A nanobody against a CBS domain-containing protein

A glycine, the only amino acid without a side chain, sat in a helix at the binding site on this CBS domain-containing protein. Leucines and alanines lay around it, and strands and loops completed the site. The binder was a nanobody of 124 residues. All structures and binding effects described here were predicted by a model and are not experimental results.

Target sequence: MTPVLTQHPAKAHAPHIRDDMTVEVALSLMAGARVDHLVLCDGDDQSTGVITLARLTVLRDAPTYTDRVRLRDVPVG

Starting nanobody: QVQLQESGGGLVQTGGSLRLSCKASGRISSFAYIAWSRQAPGKQREFVASIFGENGKTYYSGSVKGRFTVSRDNAKETVYLQMNDLKPEDSAVYYCAAVRDLSVSISERSFGYWGRGTQVTVSS

Predicted complex (target, then binder):
Amino acid sequence: MTPVLTQHPAKAHAPHIRDDMTVEVALSLMAGARVDHLVLCDGDDQSTGVITLARLTVLRDAPTYTDRVRLRDVPVG
Amino acid sequence: QVQLQESGGGLVQTGGSLRLSCKASGRISSFAYIAWSRQAPGKQREFVASIFGENGKTYYSGSVKGRFTVSRDNAKETVYLQMNDLKPEDSAVYYCAAVRDLSVSISERSFGYWGRGTQVTVSS
Repeated sequence: MTPVLTQHPAKAHAPHIRDDMTVEVALSLMAGARVDHLVLCDGDDQSTGVITLARLTVLRDAPTYTDRVRLRDVPVG
Repeated sequence: QVQLQESGGGLVQTGGSLRLSCKASGRISSFAYIAWSRQAPGKQREFVASIFGENGKTYYSGSVKGRFTVSRDNAKETVYLQMNDLKPEDSAVYYCAAVRDLSVSISERSFGYWGRGTQVTVSS
């Protein structure tokens, strides 16, 4: 069994975030909502992927990271 | 319709301190998430700090961590941003914004325009 990335009330309903928001906002939401991922959406509110705490933490530690990086500029995996 | 009003900005010397206030016209406890952002002329708006309504969890951008503190006073319907050790790079219009609940997509519209902002100018 793979680890459950969402163990709390958001088990099937992770918060959604628009891709023009920044990585910093995404990290702040995950910290406060106690979730390890968010559903990424485009301007038409269509899901385009999932962005994880693990992925964003790696990005934040990169030497090129700035507080202005937007989610649409992060590779979605 | 709830409105947020920022105040407390001004001119301050490098190394100085200011406390910004974000006062809600309704109950501040009704928001799931409250954040401070800032925008300098010609720059993109950037995240500064946030506080969650339910658990009081805070988060700070790397550029302000250790210098700024966000807090909430539910009795006064106000969120504060205490800014210490201010630098010229902190000069900007500071905005507060709030999200009522997390069941809707979080977007710039759900944050972005709840207040008019307050100017902070840090002189060298």

Numbering runs sequentially along each chain and follows no antibody scheme. At the start, the binder's Tyr33 (CDR1), Phe47 (framework), Phe52 and Tyr59 (both CDR2) lay against the helical stretch from target Glu24 to Ala33, which included that glycine, Gly32. In CDR3, Ile106 formed backbone hydrogen bonds with a target strand. Each mutant was compared with the parent sequence, meaning the best design up to that point.

With F52L engineered into CDR2, the target was predicted to find the binder a far looser partner. The phenylalanine had rested on target Leu29, Gly32 and Ala33, whereas the leucine mutant could not be placed reliably on the target. Glycine and alanine leave a shallow surface on a helix, which a flat ring probably covered better than a branched chain could.

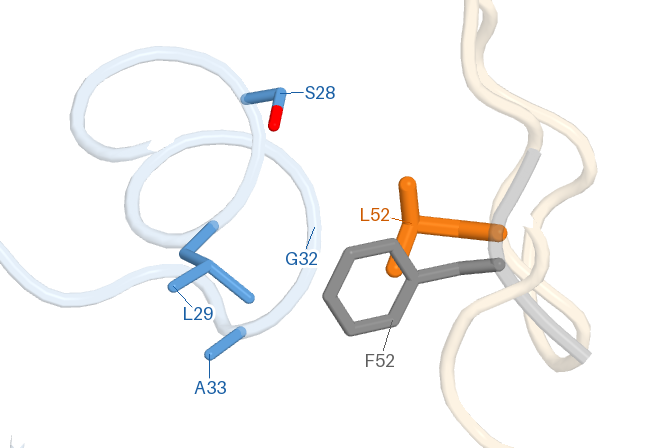
F52L beside target Ser28, Leu29, Gly32 and Ala33, with the old side chain in gray, the new one in orange and target residues in blue. Dashes in these pictures mark polar contacts in a single prediction; only those that persist from model to model count as bonds in the text.

The binder was altered by K57R in CDR2 and V99L in CDR3, and its predicted grip was thereby tightened. Lys57 had touched target Ala31 and Gly32; arginine lay against Gly32 and Arg34, despite sharing the latter's positive charge. Leu99 grazed target Leu29, where valine had made no lasting contact. Binder Leu102 also gained target Pro15, while binder Phe111 lost target Met21. Neither substitution could be credited alone, and both were carried forward.

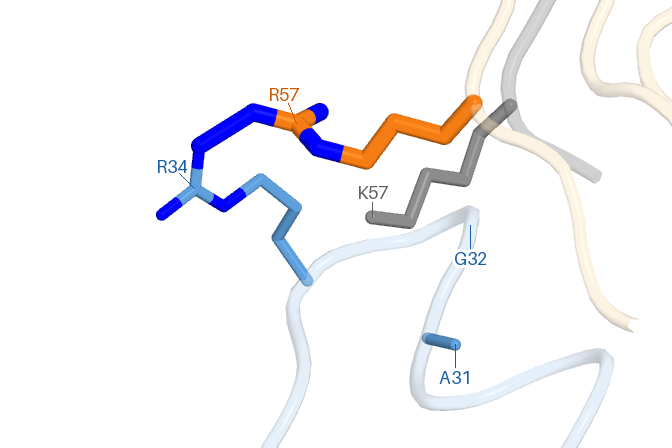
K57R with target Ala31, Gly32 and Arg34.

Incorporating S50E in CDR2 was expected to reduce affinity sharply. Ser50 had only brushed target Ser28, and the glutamate mutant had no dependable binding pose. There may have been too little room for a longer side chain, and burying a charge without a partner would have added to the cost.

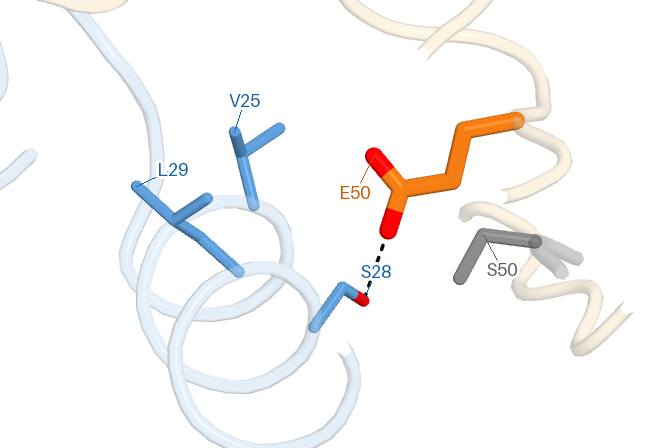
S50E near target Val25, Ser28 and Leu29.

As for I106Y in CDR3, the binder ended up binding far worse in the model. Isoleucine had packed against target Ile17 and Leu29 while its backbone paired with His16 and Arg18. No convincing complex emerged with tyrosine, whose large ring was presumably a poor fit between the strand and the helix.

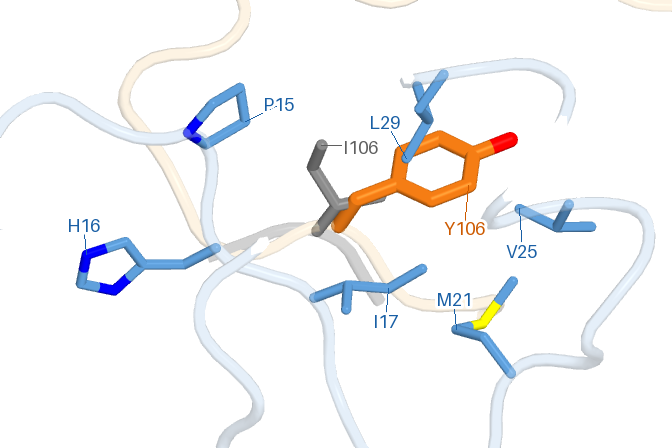
I106Y among target Pro15, His16, Ile17, Met21, Val25 and Leu29.

For predicted binding, the combination of Y33L and I106P was strongly detrimental. Tyr33 had hydrogen-bonded to target Ser28 and packed against it and Leu29, but leucine merely skimmed Ser28. Proline, which has no backbone NH to donate, lost the strand pairing and only grazed target Asp45. The binder shifted, with Ser50 now hydrogen-bonding to target Ser28 and Phe47 leaving target Val25. Either substitution could have caused the decline.

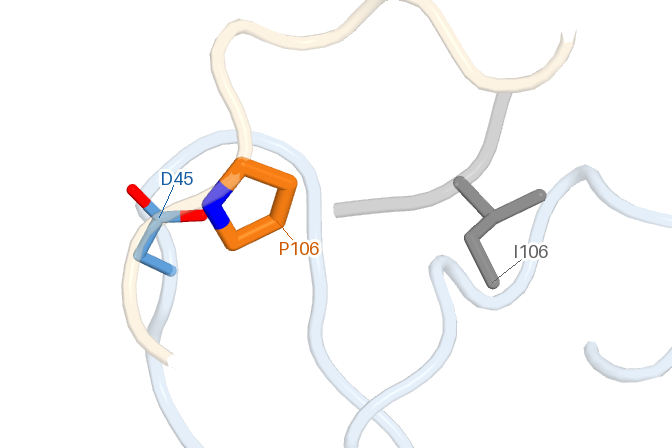
I106P near target Asp45, with the old binder laid onto the new pose.

With Y59F in CDR2, the target was expected to find the binder a tighter partner. Tyrosine had packed against target Leu27 and Ser28 and hydrogen-bonded to target Arg60. Phenylalanine kept the packing and leaned on Arg60 instead, while binder Gln44 picked up target Arg68. A hydroxyl must shed water to enter an interface, and this one's hydrogen bond may not have repaid that cost. Phe59 joined the parent sequence.

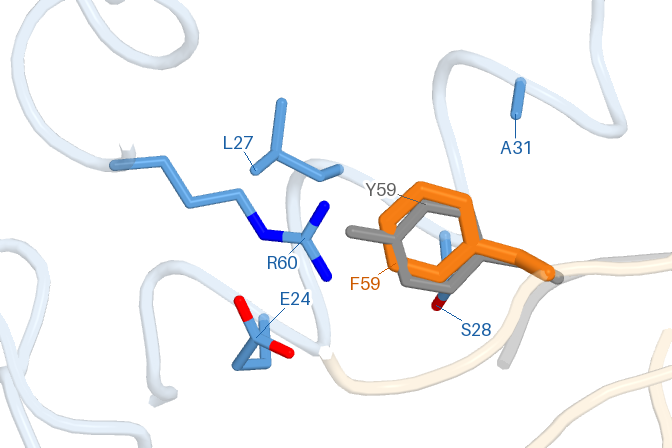
Y59F with target Glu24, Leu27, Ser28, Ala31 and Arg60.

The binder was altered by F52I, which greatly loosened its modelled grip. Isoleucine held on to target Gly32 but lost Leu29 and Ala33, and binder Asn55 no longer hydrogen-bonded to the Gly32 backbone. Together with F52L, this suggested that hydrophobicity was not enough and that the breadth of the ring mattered.

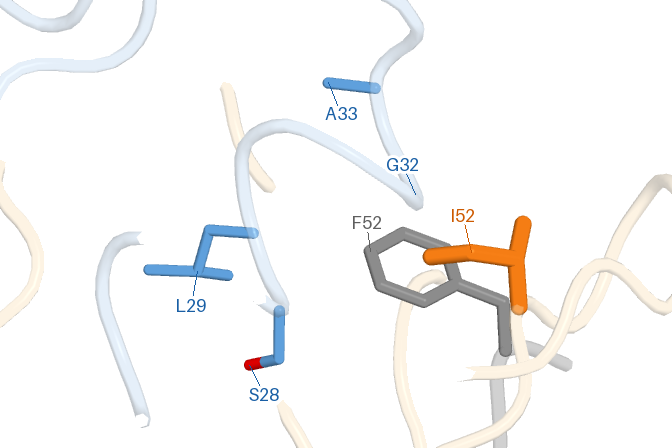
F52I beside target Ser28, Leu29, Gly32 and Ala33.

Incorporating L99I and S107W together in CDR3 was predicted to reduce affinity steeply. Leu99 had lightly touched target Leu29, and Ser107 had lain against target Arg18. The mutant's position on the target was uncertain. Tryptophan might have crowded the paired strand, or isoleucine might have reshaped the loop, but the two effects could not be separated.

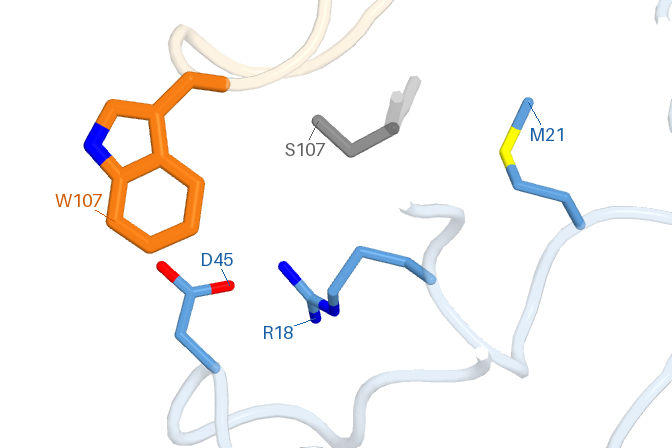
S107W near target Arg18, Met21 and Asp45, with the mutant laid onto the earlier design's pose.

As for F59L, the binder was computed to bind much worse. The ring had spanned target Leu27, Ser28 and Arg60, and with leucine no trustworthy pose was found. Since both tyrosine and phenylalanine had supported a complex, an aromatic face seemed to be what this patch needed.

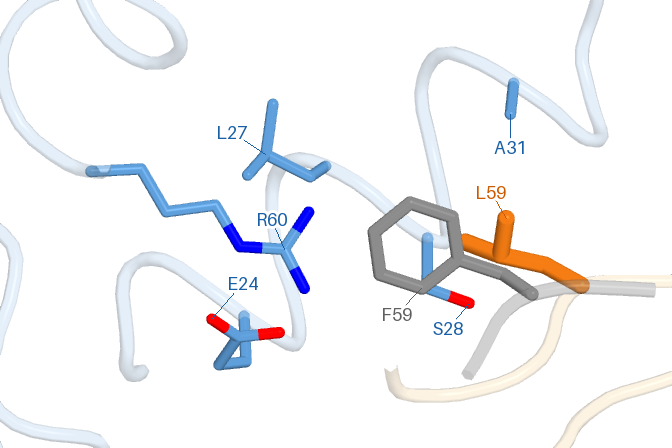
F59L with target Glu24, Leu27, Ser28, Ala31 and Arg60.

For binding to the target, S105I in CDR3 was predicted to be highly beneficial. Serine had made only glancing contact with target His16, Cys41 and Asp45. Isoleucine packed against these and Arg18 as well, although binder Gln44 lost target Arg68. Even polar residues offer nonpolar surface along their stems, and isoleucine probably covered what serine had left exposed. Its branching at the beta carbon also suits an extended backbone. This mutant became the parent sequence.

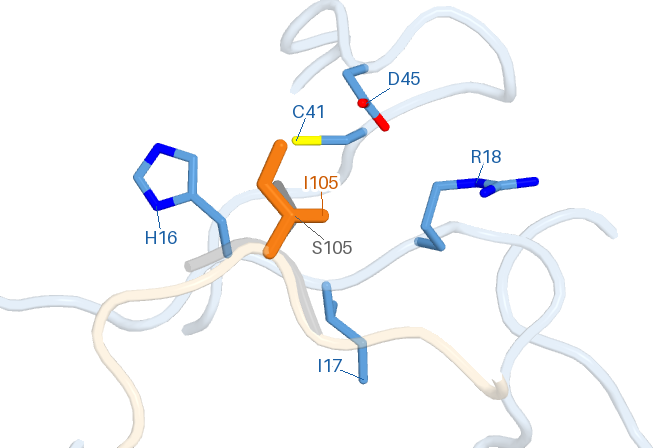
S105I among target His16, Ile17, Arg18, Cys41 and Asp45.

With F59Y and L102V engineered in, the target was predicted to find the binder a much looser partner. The restored tyrosine hydrogen-bonded to target Glu24 and Arg60 and still packed against Leu27 and Ser28, but binder Tyr60 lost its backbone hydrogen bond to target Arg60. In CDR3, the shorter Val102 only brushed target Pro15, where leucine had packed, and Leu29. Tyrosine had already been the less favored ring at 59, so valine could not be assigned the whole loss.

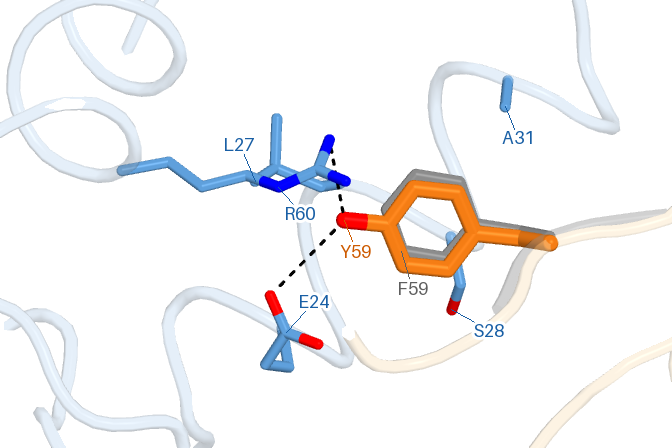
F59Y with target Glu24, Leu27, Ser28, Ala31 and Arg60.

The binder was altered by L102P alone, and its computed grip was thereby loosened a great deal. Leucine had reached the target loop at Pro15, whereas proline made no persistent contact. Binder Ile105 gained target Ile17 without making up the difference. Lost reach was a likely cause, though proline could also have distorted CDR3.

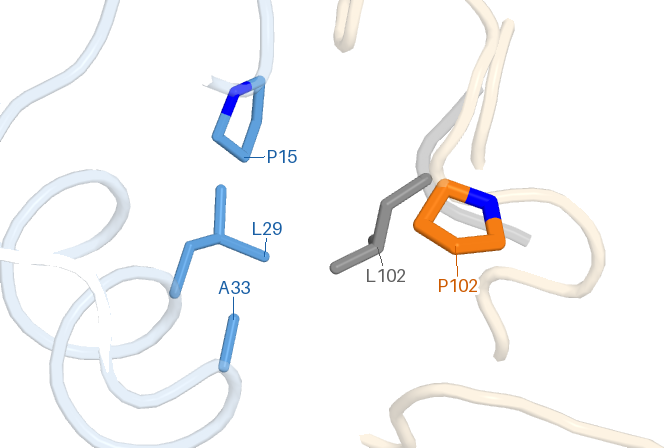
L102P near target Pro15, Leu29 and Ala33.

Incorporating F59L with I105E was expected to reduce affinity severely. Phe59 had covered target Leu27, Ser28 and Arg60, and Ile105 had covered His16, Arg18, Cys41 and Asp45. The mutant yielded no credible pose. Glutamate might have been repelled by Asp45, but F59L alone had already had this effect in an earlier parent sequence, so little could be learned about position 105.

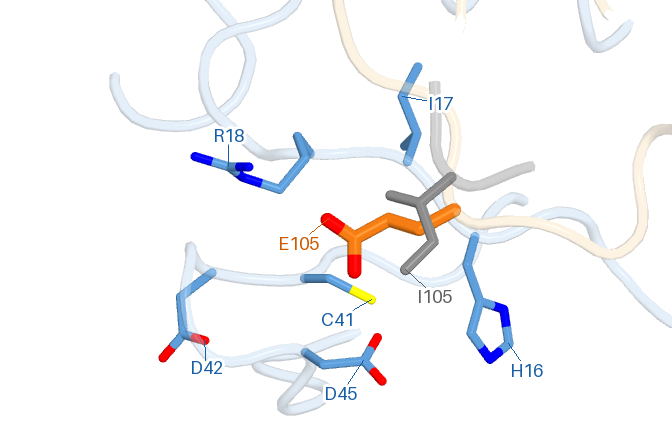
I105E among target His16, Ile17, Arg18, Cys41, Asp42 and Asp45.

As for I106L, the binder ended up with far weaker predicted binding. Leucine kept the backbone bonds to target His16 and Arg18 and the packing against Ile17 and Leu29, so its own contacts did not explain the result. Elsewhere, binder Tyr33 lost target Leu29, Phe59 lost its packing on Arg60, and Leu102 moved from Pro15 to Leu29. Moving the branch by one carbon may have changed how the whole binder sat.

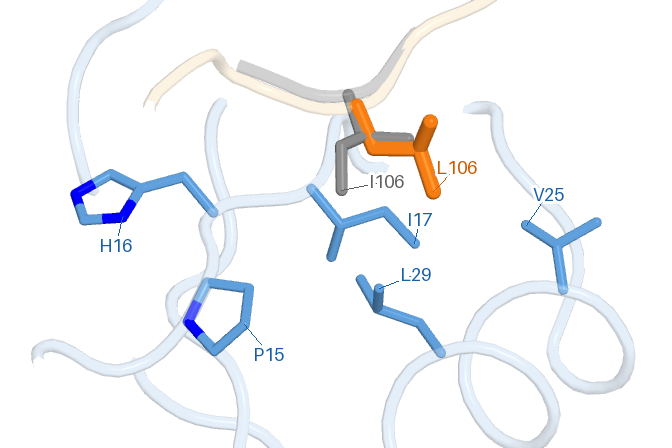
I106L among target Pro15, His16, Ile17, Val25 and Leu29.

For modelled binding, S50I was very detrimental. Serine had skimmed target Ser28, and isoleucine made no stable contact of its own. Binder Tyr33 lost both its hydrogen bond and its packing with Ser28, and Phe47 lost target Glu24. Since a charged and a nonpolar replacement had both fared badly, size was the likely problem, with the extra bulk here perhaps displacing nearby rings.

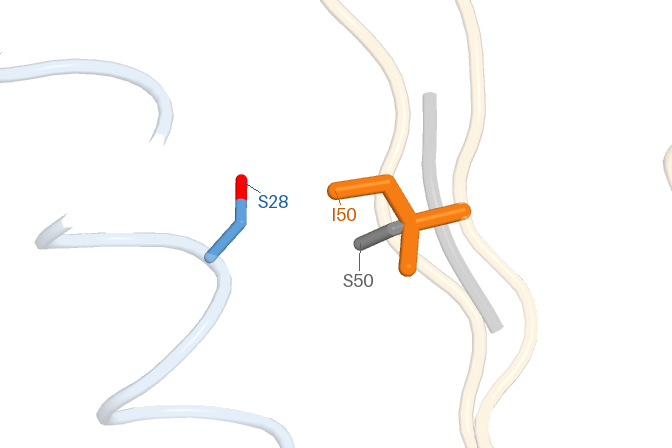
S50I near target Ser28.

With I106M engineered in, the target was expected to find the binder a looser partner. Methionine kept the strand pairing and isoleucine's contacts, and also reached target Val25. Binder Arg57 and Ser63 gained hydrogen bonds to the target's Ala31 backbone and Asp67, respectively. As with leucine, however, Tyr33 lost target Leu29 and Leu102 lost target Pro15. The decline was smaller this time, perhaps because a flexible chain adapted better to a space that suited isoleucine.

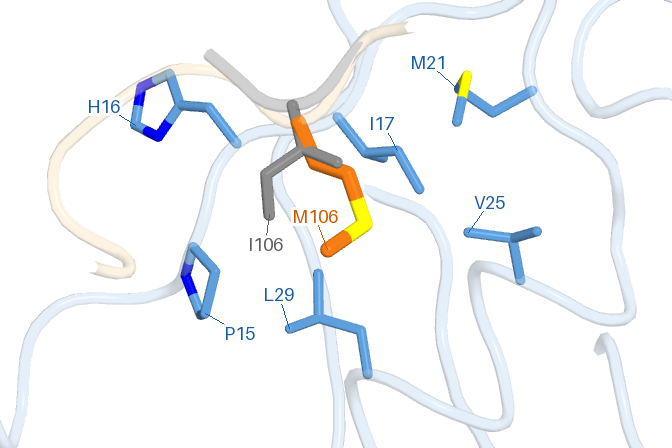
I106M among target Pro15, His16, Ile17, Met21, Val25 and Leu29.

The binder was altered by R57N, and its predicted grip stayed about as it was. Arginine's packing against target Gly32 and Arg34 gave way to a hydrogen bond with the Ala31 backbone. That bond and the relief of charge repulsion may have offset the lost packing. The parent sequence kept Arg57.

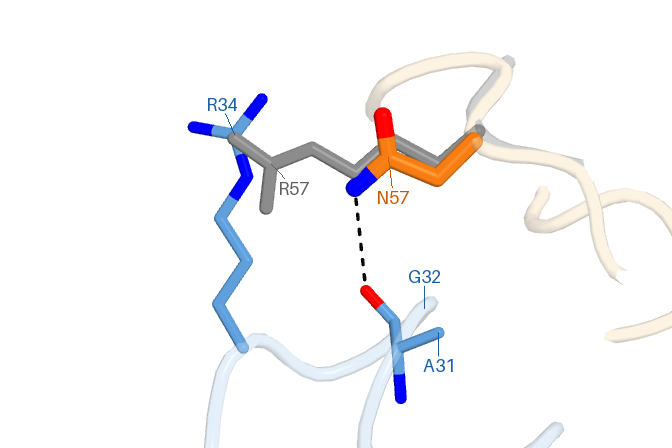
R57N with target Ala31, Gly32 and Arg34.

Incorporating F52G and R57Y was computed to reduce affinity greatly. Gly52 retained only a faint contact with target Gly32 out of the patch that phenylalanine had covered. Tyr57 just grazed target Ala31, in place of arginine's packing on Gly32 and Arg34. Binder Asn55 and Leu102 gained target Arg34 and Ala33, respectively. The earlier mutants at 52 made the missing ring a likely cause, although tyrosine's share was unknown.

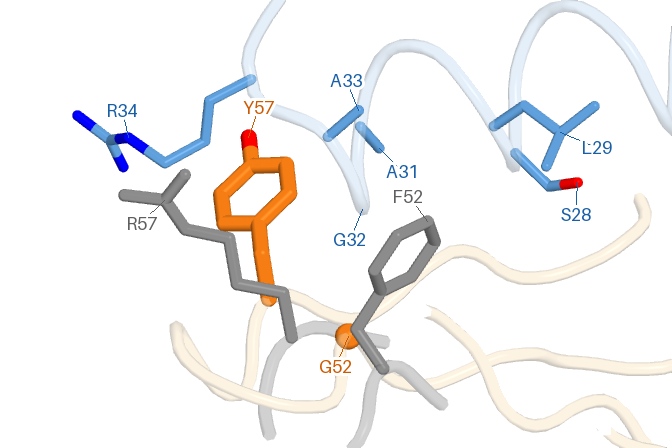
R57Y and F52G beside target Ser28, Leu29, Ala31, Gly32, Ala33 and Arg34.

As for I105V, the binder was predicted to bind about as well as before. Valine packed against target His16, Arg18, Cys41 and Asp45 just as isoleucine had, suggesting that a nonpolar, beta-branched side chain was sufficient without the extra carbon. Ile105 was retained.

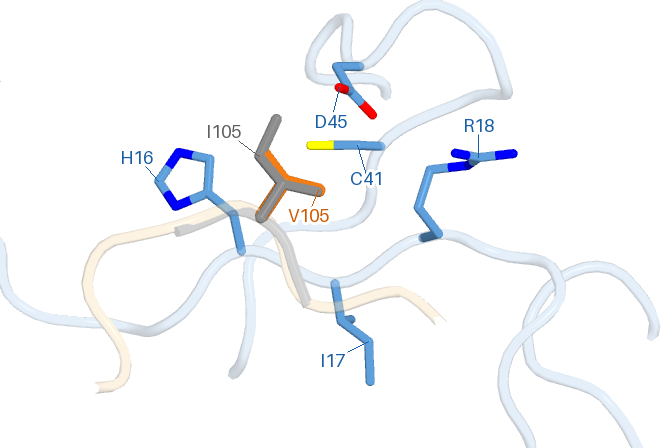
I105V among target His16, Ile17, Arg18, Cys41 and Asp45.

The best design overall carried K57R, Y59F, V99L and S105I. It was predicted to bind far better than the starting nanobody, and its interface was modelled with confidence.

Final nanobody: QVQLQESGGGLVQTGGSLRLSCKASGRISSFAYIAWSRQAPGKQREFVASIFGENGRTFYSGSVKGRFTVSRDNAKETVYLQMNDLKPEDSAVYYCAALRDLSVIISERSFGYWGRGTQVTVSS

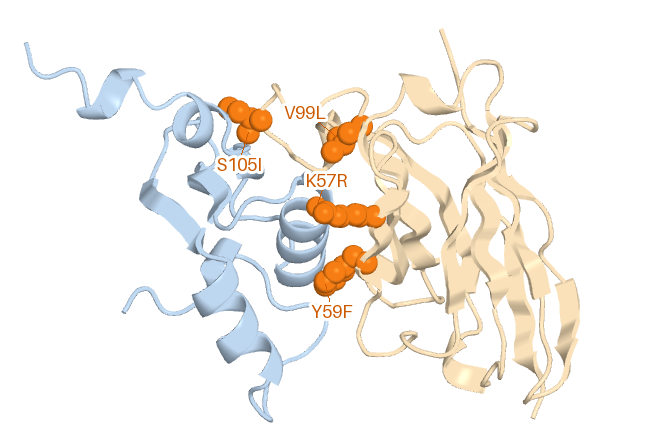
The final complex, with the target in pale blue, the binder in pale orange and side chains that differ from the start as orange spheres.

Along the target's helical surface, the predictions favored aromatic rings: binder Phe52 over target Leu29, Gly32 and Ala33, and Phe59, in preference to tyrosine, over Leu27, Ser28 and Arg60. Binder Tyr33 and Phe47 also lay on this surface, though neither was tested alone. Position 50 did best as a small serine, while position 57 accepted either arginine or asparagine.

Along the target's strand, the predictions favored isoleucine at binder position 106, with its backbone paired to target His16 and Arg18 and its side chain against Ile17 and Leu29. They also favored isoleucine or valine at 105, near target Cys41, and leucine at 102 to reach target Pro15. They argued against aliphatic replacements for the rings at 52 and 59, added bulk or charge at 50, proline at 102, and even close substitutes for Ile106.